# Mutating a minibinder against a Hibiscus RING-type E3 ubiquitin transferase

The binder covered a surface made mostly of loops on a RING-type E3 ubiquitin transferase from Hibiscus syriacus. One part was a stretch near the target's N-terminus, with exposed isoleucine, proline and tryptophan side chains. The other lay around its cysteine-rich loops and a neighboring helix, where hydrophobic residues were mixed with glutamates. All structures and binding outcomes here were computed, not measured.

Target sequence: MQSQSGSVIPTWDVRETTALVPANESSVKKMLKRVRVEEEDEYEGSRKKRRVKGEECVTCLEEIEVGSTASQMPCFHSFHDHCINEWLKESHYCPLCRFEMPT

Starting design, a helical minibinder of 77 residues: PSEKAKKAIAKVFDFFNKKGLKVKQTEEITSLIESMSPESAVRIAAQAMKRAKGVVDKEILKKIHRELLMMIVANAQ

The two are predicted to dock like this:
């Protein structure tokens, strides 16, 4: 009855990361931009290519649906509103490129 | 990415290989991400996480992803 889950699940001592410093709430409200996710129909005629879907939120790995609203960091990376707000309560870095929000 | 971030990515890849997901081995992934920006490293890790859906328990995968992302992004040096 041995659990095969005995494989070692990766864990890290997050205390060794440099700084887990939340972003300043006032700055977050000013600098996060809400953008509507739109399907771009780039063509006229010939089927150019239809870029179909909205963006993917890297924090949860789910798509941001076309027609919904995303929150965009000043570095122009977009996330679900809830996802990025929760992330910024722990780290002021953009989850993708490490753009720093004010603390 | 930092040395800690590279080690963390390699550790996750090793774990996925042990689960039967055929991802790059430790030396290969470490070499691949050596010159990458943190953004590219995050995207490579995310692709591996997406392939692990259905192979690794969903809640375990969410925890691994969040912690790995913190290791890559917050650990600058």
């Amino acid at each position: 009855m041995q659990s095969q889950s005995g494989s070692v699940i990766p864990t890290w001592d997050v205390r060794e990361t440099t700084a887990l410093v939340p972003a300043n709430e006032s700055s977050v409200k000013k600098m996060l931009k809400r953008v509507r996710v739109e399907e771009e129909d780039e063509y006229e005629g010939s089927r150019k290519k239809r870029r179909v879907k909205g963006e993917e939120c890297v924090t949860c790995l789910e798509e941001i649906e076309v027609g919904s609203t995303a929150s965009q960091m000043p570095c122009f990376h977009s996330f679900h509103d809830h996802c990025i707000n929760e992330w910024l309560k722990e780290s002021h870095y953009c989850p993708l490129c490490r753009f720093e929000m004010p603390t | 990415p930092s040395e800690k971030a590279k080690k963390a990515i390699a550790k996750v890849f090793d774990f996925f290989n042990k689960k039967g997901l055929k991802v790059k081995q430790t030396e290969e992934i470490t070499s691949l991400i050596e010159s990458m920006s943190p953004e590219s490293a995050v995207r490579i890790a995310a692709q591996a996480m997406k392939r692990a859906k259905g192979v690794v328990d969903k809640e375990i995968l969410k925890k691994i992803h969040r912690e790995l992302l913190m290791m890559i992004v917050a650990n600058a040096q």

In each round, a script mutated the working design, the best binder so far, and the variant was compared with it.

## Round 1: P38V and V73D

In this model, P38V with V73D appeared to leave the binder far worse at binding the target. P38, in helix 3, had rested against target R98. V73, in helix 4, had nestled among target W87, Y93, P95 and R98. The variant had no reliable placement and was dropped. Burying a charged aspartate among those rings was probably costly, though neither mutation was tested alone.

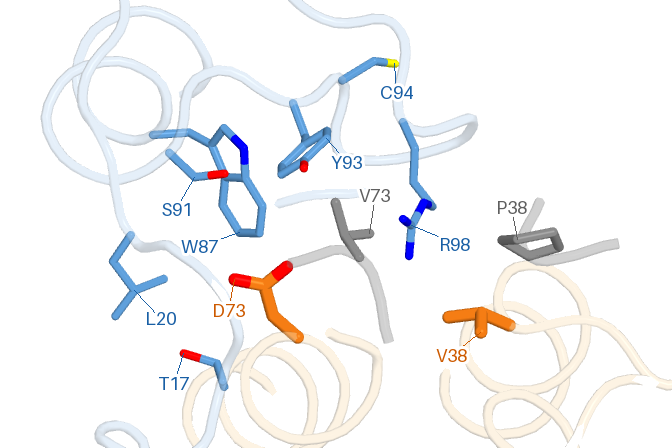
P38V and V73D overlaid on the earlier pose near target W87, Y93 and R98, with old side chains gray, new ones orange and target residues blue. Throughout, dashed lines are the polar contacts of just the one model drawn; the text counts only contacts that most of the models share.

## Round 2: R66I

Computationally, the binder carrying R66I bound very unfavorably compared with the working design. R66, in helix 4, had formed a salt bridge with target E90. Isoleucine offered no charge to pair with the glutamate, and the model could no longer settle on a binding mode. This suggested that the ion pair helped position the helix, and R66 was kept.

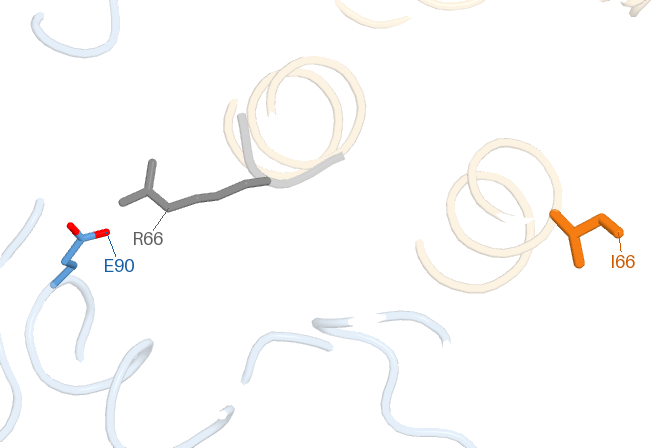
R66I overlaid on the earlier pose beside target E90.

## Round 3: K11R

Relative to the working design, K11R seemed to leave predicted complex formation essentially unaffected. The helix 1 lysine had lain against target P10 and W12. Arginine kept P10, gave up W12 and hydrogen-bonded to the backbone of target T11, while binder M71 picked up target E16. The gains and loss may have offset each other, and K11 stayed.

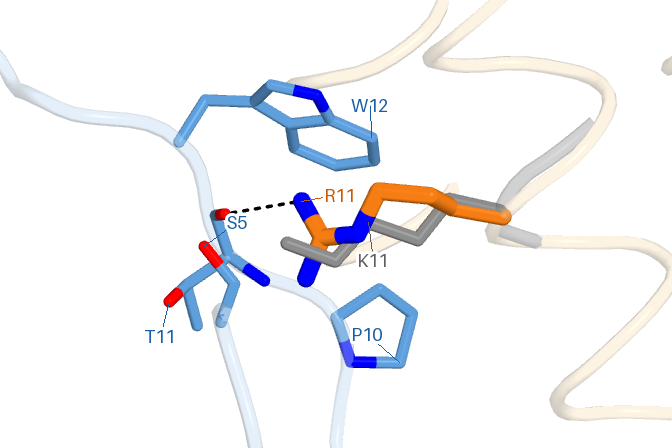
K11R with target P10, T11 and W12.

## Round 4: E39W and L69E

Together, E39W and L69E left a much weaker predicted binder. E39, in helix 3, had hydrogen-bonded to target H77 and met target L96 through both packing and a backbone hydrogen bond. L69, in helix 4, had leaned on target W87. No dependable complex emerged, and the pair was discarded. Replacing the histidine's partner with a bulky ring, or putting a charge against the tryptophan, could each have been responsible.

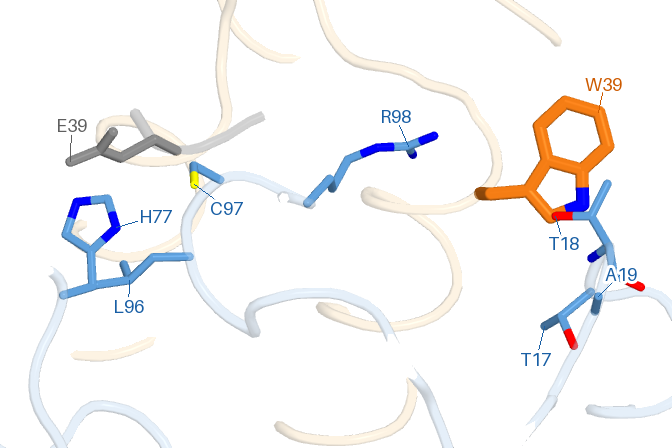
E39W overlaid on the earlier pose near target H77, L96 and R98.

## Round 5: A46L

The call for A46L was that predicted binding went down. This helix 3 alanine had only grazed target V58 and L61, and leucine made full contact with both. Binder H65 also gained target T59 and C60, while binder K11 lost target P10. The added contacts did not explain the decline, though the larger side chain may have nudged the binder out of its fit. A46 was retained.

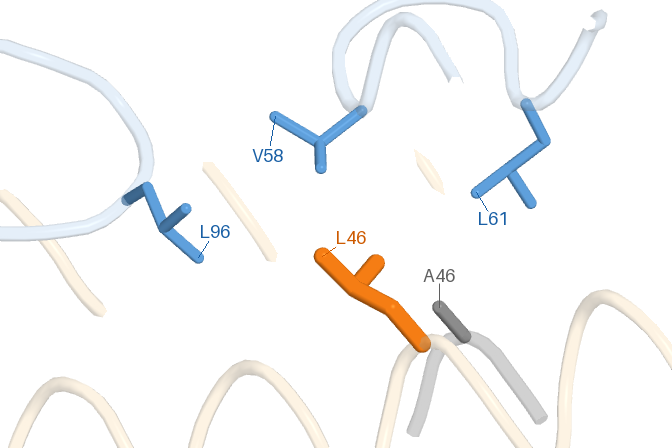
A46L with target V58, L61 and L96.

## Round 6: F15Q

In simulations of the complex, the F15Q variant was predicted to bind less favorably than the working design. The phenylalanine in helix 1 had spanned target S7, V8, I9 and P10, whereas glutamine made no lasting contact. Binder V12, I60 and I64 also lost contacts with the target's N-terminal stretch, although binder A76 gained a backbone hydrogen bond to target R98. The ring seemed to help hold that stretch against the binder, and it was kept.

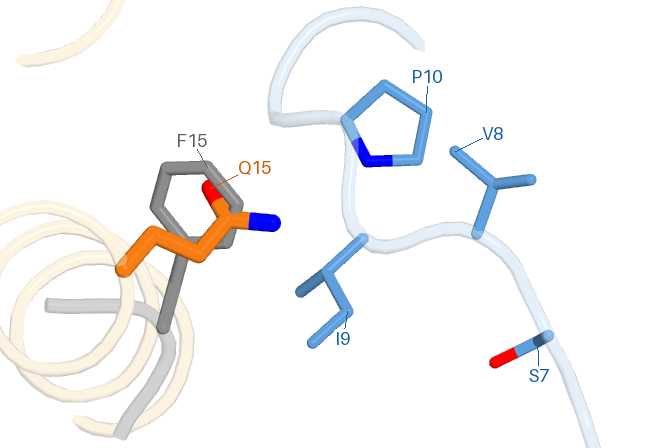
F15Q with target S7, V8, I9 and P10.

## Round 7: A76P

In this model, A76P appeared to make the binder no better or worse at binding. The alanine, in the C-terminal loop, had only brushed target R98, and proline did the same. Stiffening this peripheral position apparently mattered little, and the working design was unchanged.

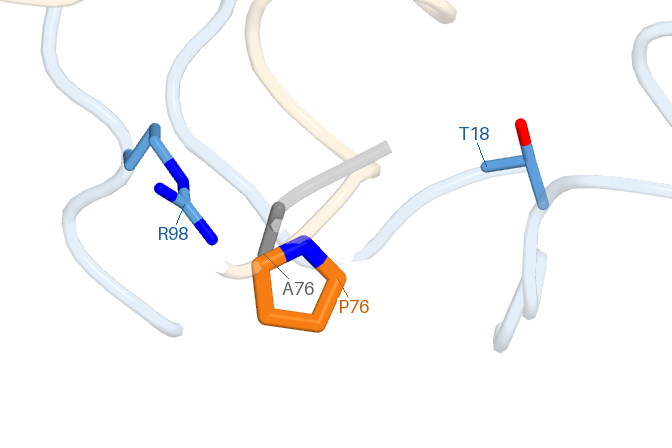
A76P with target T18 and R98.

## Round 8: F15I

Computationally, the F15I binder bound unfavorably compared with the working design. Isoleucine reached target P10 but not S7, V8 or I9, which phenylalanine had also covered. Taken with glutamine, this implied that hydrophobicity alone was insufficient and that the ring's breadth mattered. F15 stayed.

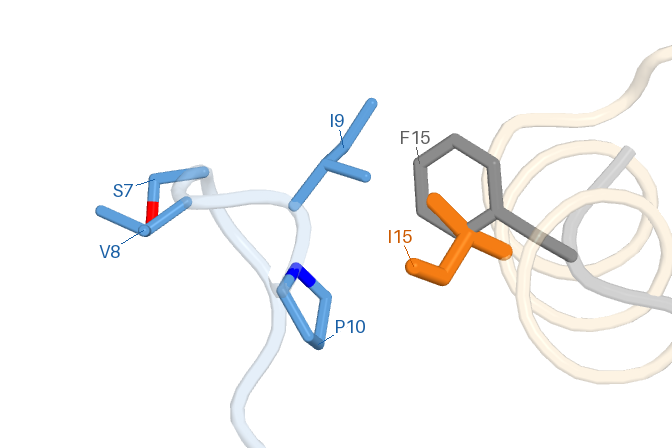
F15I with target S7, V8, I9 and P10.

## Round 9: L69E and V73T

Against the working design, L69E with V73T seemed to strongly disfavor complex formation in the model. Both helix 4 residues had touched target W87, with V73 also meeting target Y93, P95 and R98. The variant's placement was too uncertain to assign contacts, and it was set aside. Both mutations made a hydrophobic face more polar. L69E had now appeared in two poor pairs, which cast suspicion on it without isolating it.

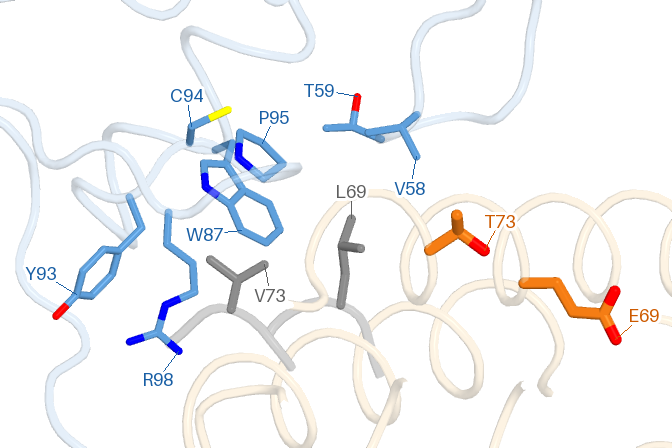
L69E and V73T overlaid on the earlier pose near target W87, Y93 and P95.

## Round 10: H65Q and R66L

H65Q and R66L made for a much weaker binder in the prediction. H65, in helix 4, had hydrogen-bonded to the backbone of target V58 and touched target L61. No trustworthy arrangement was found, and neither mutation was kept. As in round 2, a hydrophobic residue replaced the partner of target E90. That might have sufficed, so the effect of glutamine remained unknown.

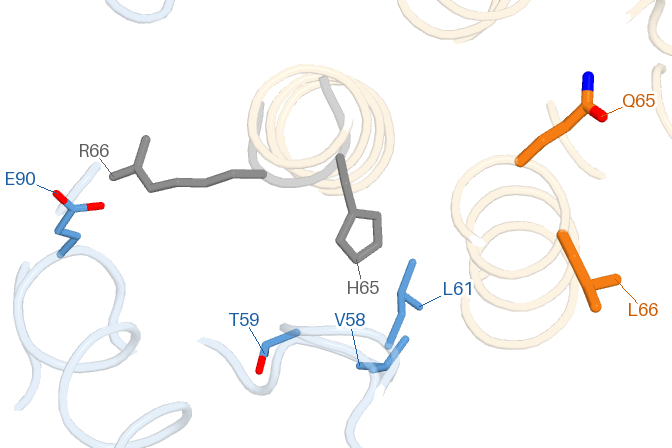
H65Q and R66L overlaid on the earlier pose near target V58, L61 and E90.

## Round 11: F15L and I72W

For F15L with I72W, the computed call was binding sharply down. Leucine held none of phenylalanine's contacts, and binder A8, K11 and I64 lost contacts with target W12 or P10. In helix 4, I72 had scarcely reached target R98. Tryptophan lay against it, and this position now hydrogen-bonded with target P95, L96 and R98. The loss at the N-terminal stretch fitted the earlier F15 variants, but tryptophan's share could not be separated. Both were dropped.

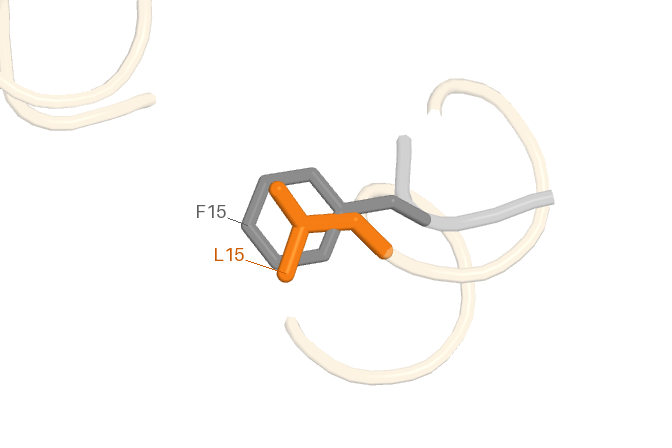
F15L, with the old binder overlaid on the new pose and no target residue near enough to draw.

## Round 12: P38Q

In the simulated complex, the P38Q variant was predicted to bind more favorably than the working design. Like proline, the helix 3 glutamine rested against target R98. Binder V73 lost its packing with that arginine, and binder M71 gained target E16, as it had without benefit in round 3. The contacts therefore offered no clear explanation, though a more flexible residue may have eased the local fit. P38Q was carried forward.

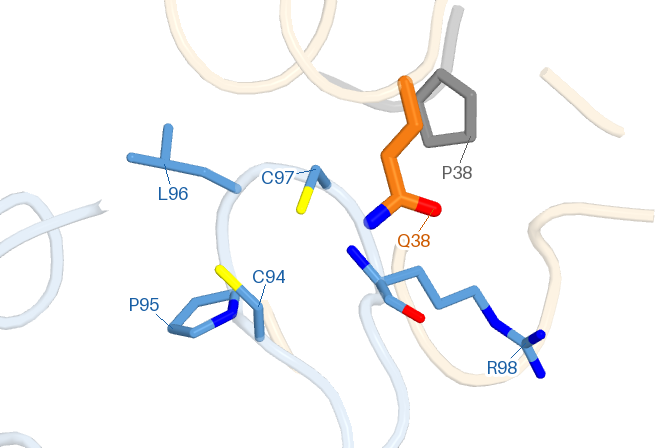
P38Q with target P95, L96, C97 and R98.

## Round 13: E67R and M71Y

In this model, E67R with M71Y appeared to improve binding to the target. In helix 4, arginine lay against target W12 as glutamate had. Tyrosine kept methionine's contacts with target W12, E16 and T17 and added a hydrogen bond to E16. A positive charge can suit a tryptophan ring and an acidic neighborhood, while tyrosine combines a broad face with a hydroxyl donor. Either could have helped, and both entered the working design.

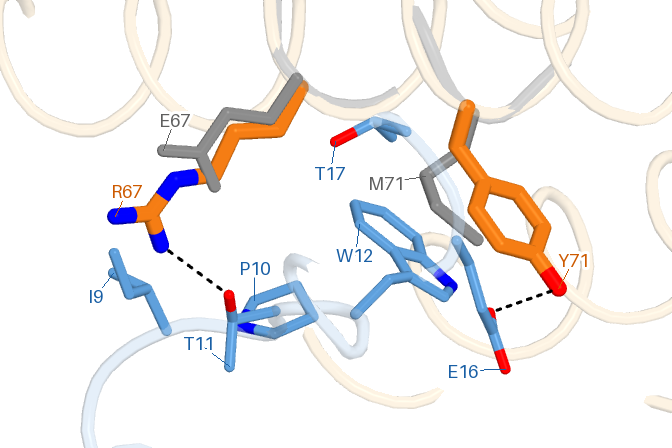
E67R and M71Y with target W12, E16 and T17.

## Round 14: H65N

Computationally, the binder carrying H65N compared favorably with the working design. Histidine had hydrogen-bonded to the backbone of target V58 and touched target T59 and L61. Asparagine bonded to the backbones of both V58 and T59 and still met L61, although binder K50 lost that leucine. The compact amide probably matched the loop's exposed backbone better. H65N was adopted.

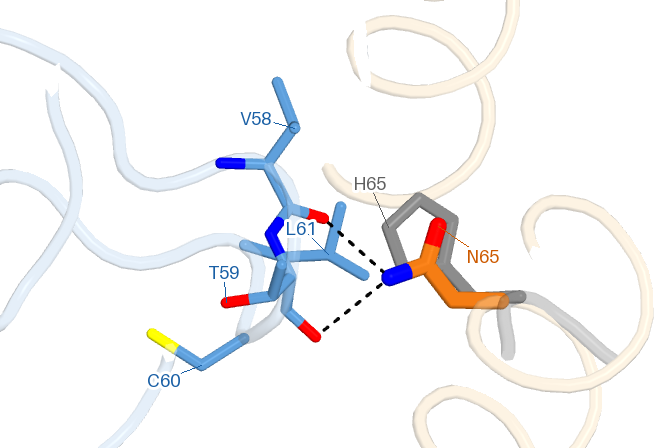
H65N with target V58, T59, C60 and L61.

## Round 15: T26S

Relative to the working design, T26S seemed to have no appreciable effect on modelled complex formation. Neither threonine nor serine at this helix 2 position made sustained contact with the target, so removing a methyl group presumably changed little. T26 remained.

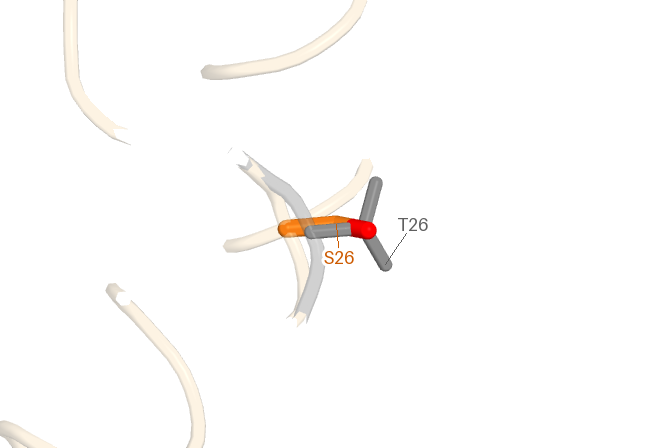
T26S, with no target residue near enough to draw.

## Round 16: A8E

A8E was predicted to leave a far weaker binder. The helix 1 alanine had sat against target W12. Glutamate kept that contact and added a hydrogen bond, and binder I64 and V73 gained contacts too. However, binder K11 lost target P10 and T11, and binder F15 lost target V8. A larger, charged side chain probably shifted the N-terminal stretch at a cost the new bond could not repay. A8 was kept.

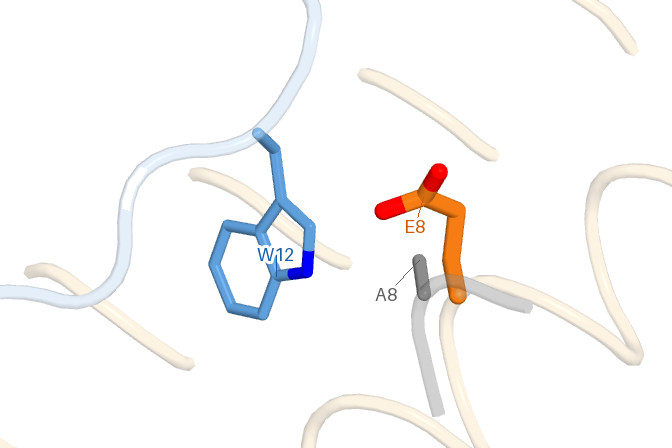
A8E beside target W12.

## Round 17: E59K

The call for E59K was that predicted binding stayed flat. Neither side chain at this helix 4 position engaged the target consistently, which likely explained why reversing the charge was tolerated. Binder K11 lost its contact with target W12 at no evident cost. The mutation was not taken up.

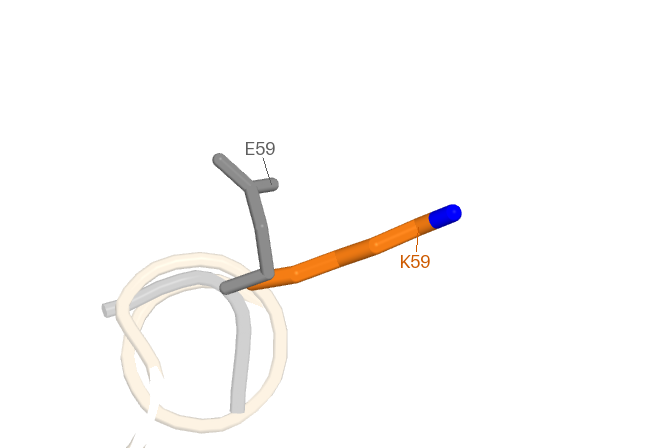
E59K, with no target residue close enough to show.

## Round 18: V42M

In simulations, the V42M variant was predicted to bind less favorably than the working design. Both valine and methionine in helix 3 touched target L96, but binder E39 lost its backbone hydrogen bond to that leucine, while binder V73 regained packing with target R98. The longer side chain may have held the target loop away from the helix. V42 stayed.

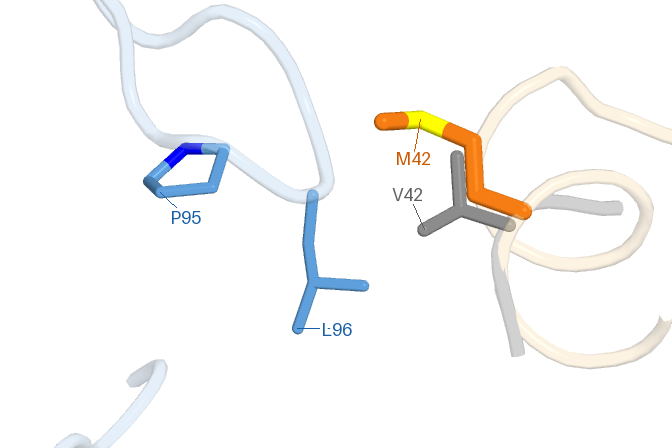
V42M with target P95 and L96.

## The final design

The best design overall carried P38Q, H65N, E67R and M71Y. It was predicted to bind far better than the start, with a confidently modelled interface. In that final model, binder K4 formed a salt bridge with target E16, while the Y71 hydrogen bond and the Q38 contact were not evident, making those details less certain.

Final sequence: PSEKAKKAIAKVFDFFNKKGLKVKQTEEITSLIESMSQESAVRIAAQAMKRAKGVVDKEILKKINRRLLMYIVANAQ

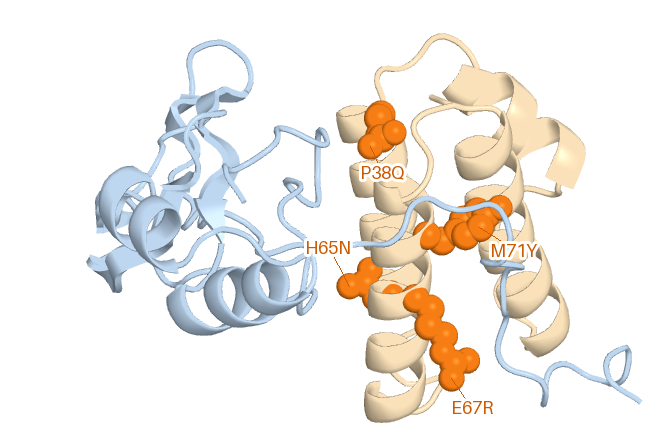
The whole final complex, with the target pale blue, the binder pale orange and side chains that differ from the start as orange spheres.

## What the target wants from a binder

Along the target's N-terminal stretch, the predictions favored a broad aromatic ring at binder position 15 over V8, I9 and P10, and a small residue at position 8 against W12. Binder R67 and Y71 were favored as a pair beside W12.

Around target W87, the predictions favored keeping binder L69, M70 and V73 hydrophobic, though the evidence came from contacts and paired mutations. Target E90 called for a positive partner at position 66, and the backbone of target V58 and T59 suited a compact amide at 65. In helix 3, the preferred arrangement had glutamine at 38, E39 bonded to target H77 and L96, and modest side chains at 42 and 46.

The predictions argued against enlarging positions 8, 42 and 46, giving up the ring at 15, making 66 hydrophobic, or placing acids against target W87. Extra contacts at a mutated residue did not ensure better predicted binding, especially when contacts elsewhere gave way.